# Side-chain substitutions in a minibinder against a putative Fe-S cluster protein

The target is a putative Fe-S cluster protein from bacteria.

Target sequence: MALSVVDLYRDILPKTNCGECGHPTCIAFAGQVVADGLSLSECPYLSSETVERCSIELEEQYAKGKWTRRDMAEDALAWARERASSMDPATFQARLGGELVMDRDVPVFHLPYFTDTLLIRELAITTREGLALTRWEQVFILNHLAQGGTRRPTGRWKGFIELPNTTSKIKNMVDSVEEPIARAFSDNLLLLKERALDQGGTVETENAGSADIAFLFSPFPRVPVILLFWDADMEEGFEAKAKLMFDETVTDHLDIESVVFLGEELASRLVEPKPQQL

Starting binder, 65 residues: MKAPYKFFDYYELENDEQEENLLDMLAEIERIIEESGNYGEGPISFDQIFELAKKHGVKLKPILR

Computed backbone of the complex, before any changes:
Amino acid sequence: MALSVVDLYRDILPKTNCGECGHPTCIAFAGQVVADGLSLSECPYLSSETVERCSIELEEQYAKGKWTRRDMAEDALAWARERASSMDPATFQARLGGELVMDRDVPVFHLPYFTDTLLIRELAITTREGLALTRWEQVFILNHLAQGGTRRPTGRWKGFIELPNTTSKIKNMVDSVEEPIARAFSDNLLLLKERALDQGGTVETENAGSADIAFLFSPFPRVPVILLFWDADMEEGFEAKAKLMFDETVTDHLDIESVVFLGEELASRLVEPKPQQL
Amino acid sequence: MKAPYKFFDYYELENDEQEENLLDMLAEIERIIEESGNYGEGPISFDQIFELAKKHGVKLKPILR
């Protein structure tokens, strides 16, 4: 029987938000206990009997990887790094675009990435601005270094469902990428345009089909992405719709999971700009 | 991984009358975390937590420290 944050807060913790454990609220403390393995004994108001009983269960569930999604991200990153480490950096420029630059005797690969440039030195990835990348960004970037082929985009655009082996991920693309964009910019096409241009997108006219507006992004030089957007039409009862289109060669450069991760990153950049301090 | 519960470093329940609503809200947050598969970036934003608070009738106040 697993102990959740709700279980701890409801049944175990004093709900006083006293801060004596070092956290401002009992909910914040419970989150650290469940997710990060913080000791329940840090709350000074629990009996030793309660702490002992609950800690056995908490340690067991933590060790079993109740938070396996965090472990899966670390496993994915380790795997991506191992795959990329087998590749000769001298091949990166021909396969991926970008520029290989020698810093003394160490190759540093410069790869355009959205509105920034990745600096890849011995598989350590930074940006020209020096900002940290998220774990999932690191995963799909490393996978691109390992998998990217020499084929250039052909200009033949495919929806996600038209790419090979996508069936199990169609819902993820819709729910985590396309629908959030549609919802965020419904009746606000001008904001979408502003956000897309800020993220290095350009208005796409030739491959826009029937969309009200379309944008071309180049997250990587060999991985162009088109965003198609149809705004809501309240008189006809149509909700806003968004669709990503990929070059037919995208699966030469990214596996299907990484295509979804890239789509999620694009959506995040459009919908929820990186949080700033308040 | 701290993103969703880190919100409660900054906000707490305004009054205890709403504790049952808060528990329902927390249960929904936990379900979102478990179902999303994206824990590294905070699978739910602070803005979404405010929306869940409205949905569940939970009034929050900032912690002034």
């Amino acid at each position: 029987m697993a102990l959740s944050v709700v279980d701890l807060y409801r049944d175990i913790l004093p709900k006083t938000n006293c801060g004596e454990c070092g956290h401002p609220t009992c909910i914040a403390f419970a989150g650290q206990v469940v997710a990060d393995g913080l000791s329940l004994s840090e709350c000074p108001y629990l009996s030793s009997e309660t702490v002992e009983r609950c800690s056995i269960e908490l340690e067991e569930q933590y060790a079993k990887g109740k938070w396996t999604r965090r472990d899966m991200a670390e496993d994915a990153l380790a795997w991506a790094r191992e795959r990329a480490s087998s590749m000769d950096p001298a091949t990166f420029q021909a396969r991926l675009g970008g520029e290989l630059v020698m810093d003394r005797d160490v190759p540093v690969f410069h790869l355009p990435y959205f509105t920034d440039t990745l600096l890849i030195r011995e598989l350590a990835i930074t940006t020209r601005e020096g900002l940290a990348l998220t774990r999932w960004e690191q995963v799909f970037i490393l996978n691109h270094l390992a998998q990217g082929g020499t084929r250039r985009p052909t200009g033949r655009w495919k929806g996600f469902i038209e790419l090979p082996n996508t069936t199990s991920k169609i819902k993820n693309m819709v729910d985590s990428v396309e629908e959030p964009i549609a919802r965020a910019f419904s009746d606000n096409l001008l904001l979408l345009k502003e956000r897309a241009l800020d993220q290095g997108g350009t208005v796409e006219t030739e491959n826009a089909g029937s969309a009200d507006i379309a944008f071309l992004f180049s997250p990587f030089p060999r991985v162009p992405v088109i965003l198609l957007f149809w705004d809501a039409d309240m008189e006809e009862g149509f909700e806003a719709k968004a669709k990503l289109m990929f070059d037919e060669t995208v699966t030469d450069h990214l596996d299907i999971e990484s295509v979804v991760f890239l789509g999620e990153e694009l959506a995040s950049r459009l919908v929820e700009p990186k949080p700033q301090q308040l | 991984m701290k993103a969703p519960y880190k919100f409660f470093d900054y906000y707490e329940l305004e009054n205890d009358e709403q504790e049952e609503n808060l528990l329902d809200m927390l249960a929904e947050i936990e379900r979102i975390i478990e179902e999303s598969g994206n824990y590294g970036e905070g699978p739910i934003s602070f803005d979404q937590i405010f929306e869940l608070a409205k949905k569940h009738g939970v009034k929050l106040k900032p912690i002034l420290r």

All structures and binding outcomes described here are computed predictions, not measurements.

## The first helix

We begin with F8D, in the binder's first helix, where the phenylalanine lies against target I27 and A28 and its backbone hydrogen-bonds to target T25. When F8D is introduced into the starting design, our baseline, predicted binding is greatly weakened. The variant cannot be placed reliably on the target, probably because a small, charged side chain is a poor partner for this nonpolar patch. F8 stays.

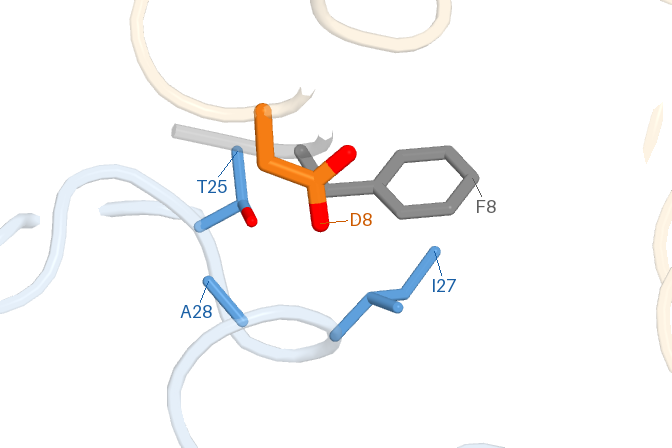
F8D, laid onto the baseline pose, with the old side chain in gray, the new one in orange and target T25, I27 and A28 in blue. The close-ups each come from a single predicted structure, whose polar contacts are dashed; a bond that most other predictions lack is treated as absent in the text.

The next step, F8I, replaces the same ring over target I27 and A28 with a branched aliphatic group. The modeling suggests that this loosens binding severely, again leaving no dependable pose. Hydrophobicity alone is apparently insufficient, and the size or flat shape of phenylalanine may matter. The baseline is unchanged.

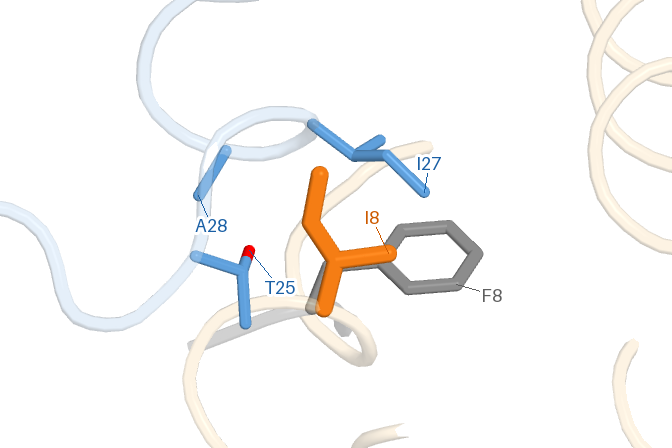
F8I, laid onto the baseline pose, beside target T25, I27 and A28.

P4L changes a proline in the same helix that has no persistent contact with the target. Its predicted effect is to strengthen binding, and it joins the baseline. The leucine only grazes target V5, but the pose shifts: binder M1 meets target A35, and binder Y5 trades target V5 for A28 and Q32. The benefit may come from releasing proline's backbone constraint and letting the helix settle differently.

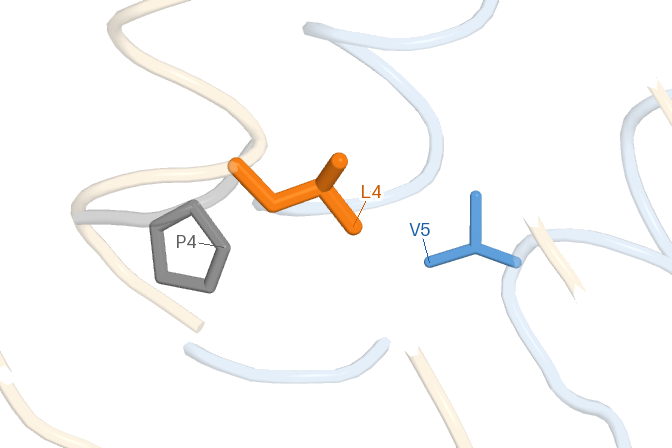
P4L near target V5, with the old binder laid onto the new pose.

## The C-terminal tail

R65E reverses the charge of the binder's terminal side chain. The arginine hydrogen-bonds to the backbone of target N17 and P24 and rests against E272, while its own backbone bonds to target R195 and V271. The R65E variant is predicted to bind more weakly than the baseline and is dropped. Glutamate finds no lasting partner, the pose moves, and binder K6 and Y10 lose contacts with target E264, S176 and P180. A likely cause is that a carboxylate cannot donate hydrogen bonds to backbone carbonyls and may be repelled by target E272.

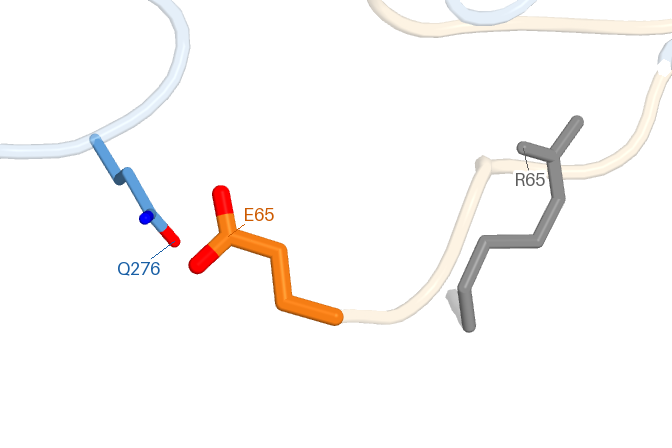
R65E with target Q276, the old binder laid onto the new pose.

I63K alters a nearby tail residue that sits against target P24 and T25. With lysine introduced here, computed binding is much weaker, so I63 stays. The lysine still touches both residues, but binder E30 loses its hold on target V6, and binder E34 leaves target W67. The local contacts do not explain so large a drop, though partly burying a charge could contribute.

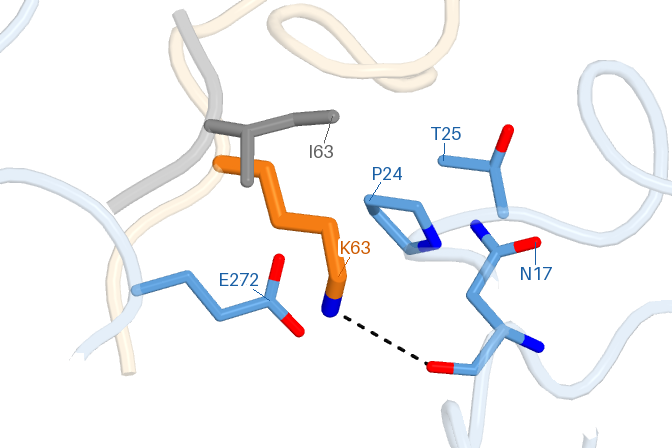
I63K among target N17, P24, T25 and E272.

## The first strand and its flanking helices

Y11Q removes a ring on the binder's first strand that leans on target R183. The model suggests that this loosens binding sharply, and the substitution is not kept. There is no trustworthy pose to inspect. An aromatic face suits arginine through stacking and cation–π attraction, which glutamine presumably cannot match.

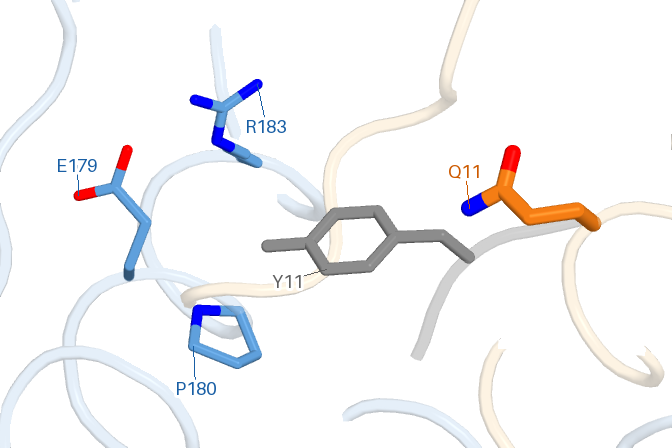
Y11Q, laid onto the baseline pose, with target E179, P180 and R183.

Back on the first helix, Y5H replaces a tyrosine that lies along target A28, G31 and Q32 and hydrogen-bonds to D36. What this does to predicted binding is weaken it, so Y5 remains. Histidine preserves the packing but loses the bond to D36, probably because it is too short. Binder Y10, E34 and R65 also shed contacts, so that bond may be only part of the cost.

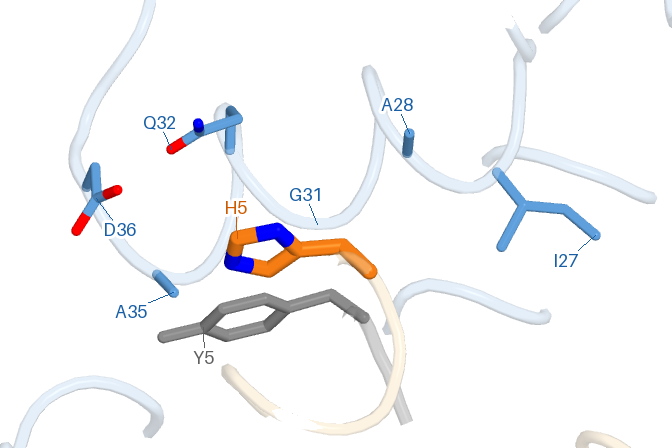
Y5H alongside target I27, A28, G31, Q32, A35 and D36.

On the binder's second helix, A27W enlarges an alanine that just brushes target V6. The variant is modeled as a weaker binder than the baseline and is set aside. Tryptophan does pack against V6, but the pose shifts, breaking the salt bridge from binder K6 to target E264 and costing binder Y10 contacts with target S176 and P180. The extra bulk seems to buy local contact at the expense of the wider fit.

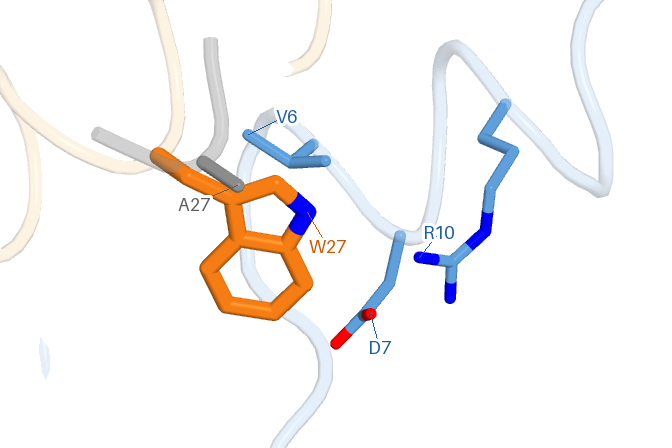
A27W beside target V6, D7 and R10.

F8V returns to the binder phenylalanine covering target I27 and A28, now with L4 in place. When valine is introduced, predicted binding falls steeply and no convincing pose emerges, so F8 is retained. Aspartate, isoleucine and valine all lack the broad ring, and none is an ideal helix former, so both packing and local structure may suffer.

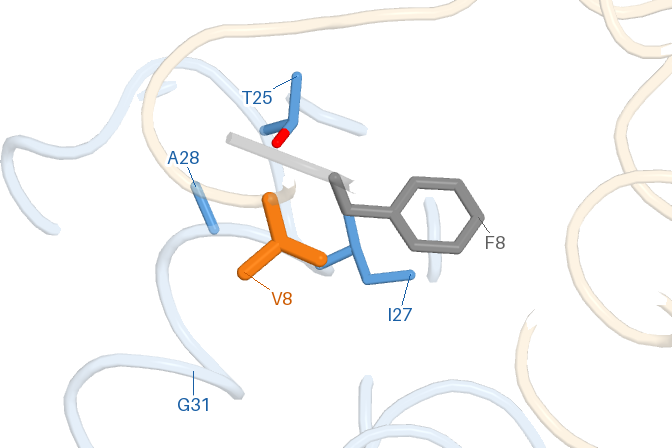
F8V with target T25, I27, A28 and G31.

L26V shortens a second-helix leucine that contacts target I27. The modeled complex suggests that this tightens binding, and the baseline now carries P4L and L26V. Valine keeps I27 and adds target V5 and V6. Elsewhere, binder K2 meets target W136, binder L4 settles on target V5, and binder D9 hydrogen-bonds to target H23, although binder E12, L22 and E30 give up contacts. The shorter side chain plausibly lets the helix sit closer to this nonpolar surface.

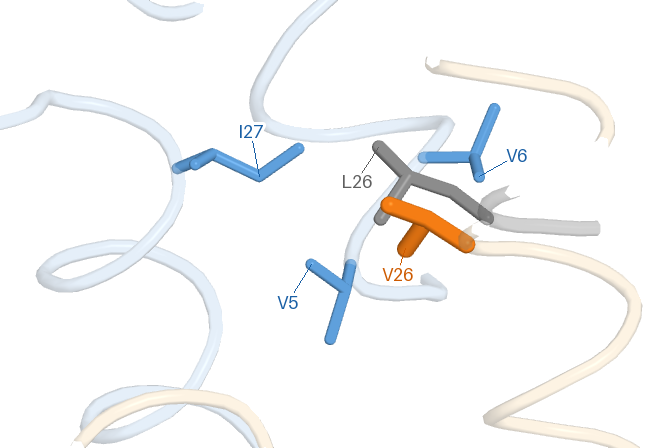
L26V with target V5, V6 and I27.

## Contacts with the target's C-terminal half

K2L removes the charge from the binder lysine resting on target W136. Its expected effect is to weaken binding, and it is not carried forward. Leucine contacts target A35 instead, while binder M1 loses target V5, A35 and W67. It may be displacing its neighbor, and a long, positive side chain may better suit the surface around W136.

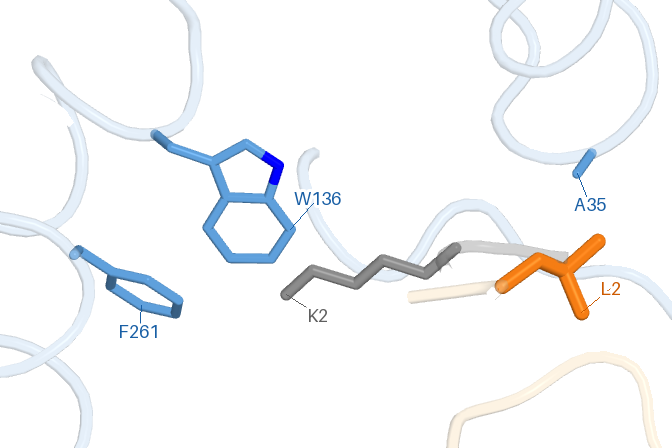
K2L with target A35, W136 and F261.

In the binder's tail, L64F enlarges a leucine nestled against target F185 and L191. This variant is a weaker binder in the prediction, so L64 stays. The ring keeps L191 but exchanges F185 for A184, and binder Y10 loses its hydrogen bonds to target S176 and E264. The rigid ring probably fits this spot less well and disturbs the adjoining interface.

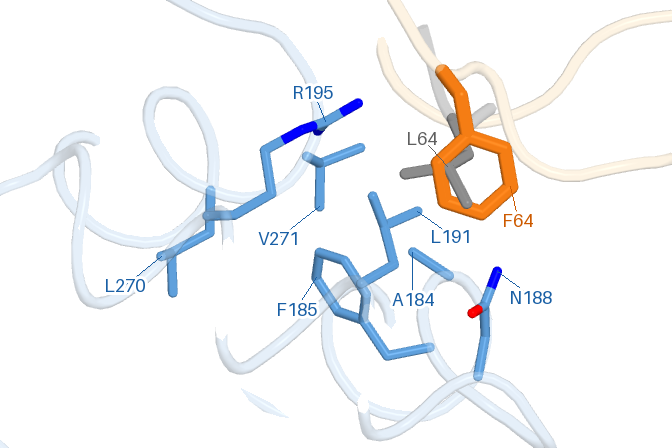
L64F amid target A184, F185, N188, L191, R195, L270 and V271.

Y10N changes that binder tyrosine itself, which hydrogen-bonds to the backbone of target S176 and E264 and packs against S176, P180, A267 and V271. When it is introduced into the baseline, computed binding is weakened, and Y10 is kept. Asparagine makes no consistent contact and the pose shifts. Binder K2, K6 and Y11 lose partners, while binder Y5 and L22 gain some packing. Asparagine is likely too short to bridge the target helices as tyrosine does.

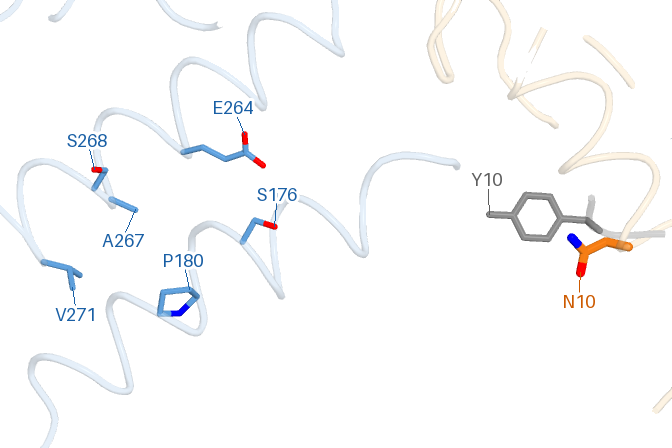
Y10N with target S176, P180, E264, A267, S268 and V271.

K2R revisits the binder lysine on target W136, keeping its charge. The modeled complex points to tighter binding, and the substitution is adopted. Arginine lies against target F261 and forms a salt bridge with target E264, taking over from binder K6, while binder F46 gains contact with target S176. Its long reach and flat, charged tip probably let it combine packing with charge pairing, which leucine cannot do.

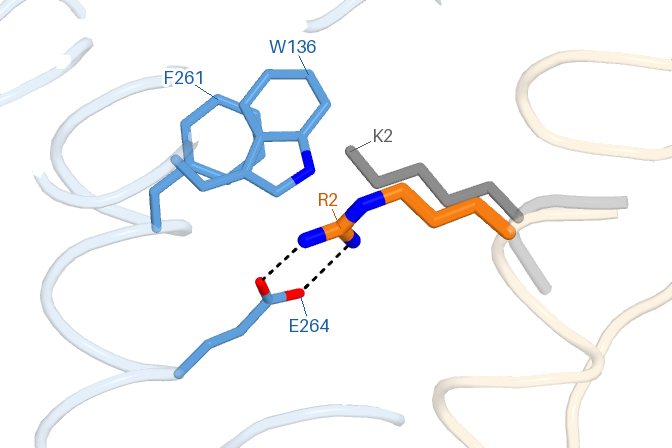
K2R with target W136, F261 and E264.

## The interface as a whole

The best design combines K2R, P4L and L26V and is predicted to bind far better than the start, with a confidently modeled interface.

Final sequence: MRALYKFFDYYELENDEQEENLLDMVAEIERIIEESGNYGEGPISFDQIFELAKKHGVKLKPILR

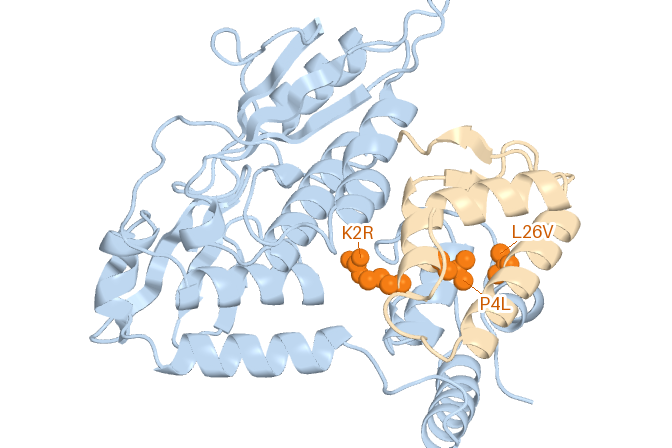
The final complex, with the target in pale blue, the binder in pale orange and the side chains changed by K2R, P4L and L26V as orange spheres.

The predictions favor a binder anchored by aromatic side chains: F8 on target I27 and A28, Y11 on target R183, Y10 between the target helices bearing P180 and A267, and Y5 reaching target D36. Among these, the replacements tried at F8 and Y11 cost the most. In the tail, they favor aliphatic I63 on target P24 and L64 on target F185 and L191, followed by R65 bonding to the target backbone. They also prefer arginine at binder position 2 for target F261 and E264, leucine over proline at 4, and compact valine at 26 against target V5, V6 and I27.

They argue against shrinking the aromatic anchors, placing a charge at binder position 8 or 63, giving up the positive charge at 2 or 65, and adding large rings at 27 or 64, where new local packing comes with lost contacts elsewhere.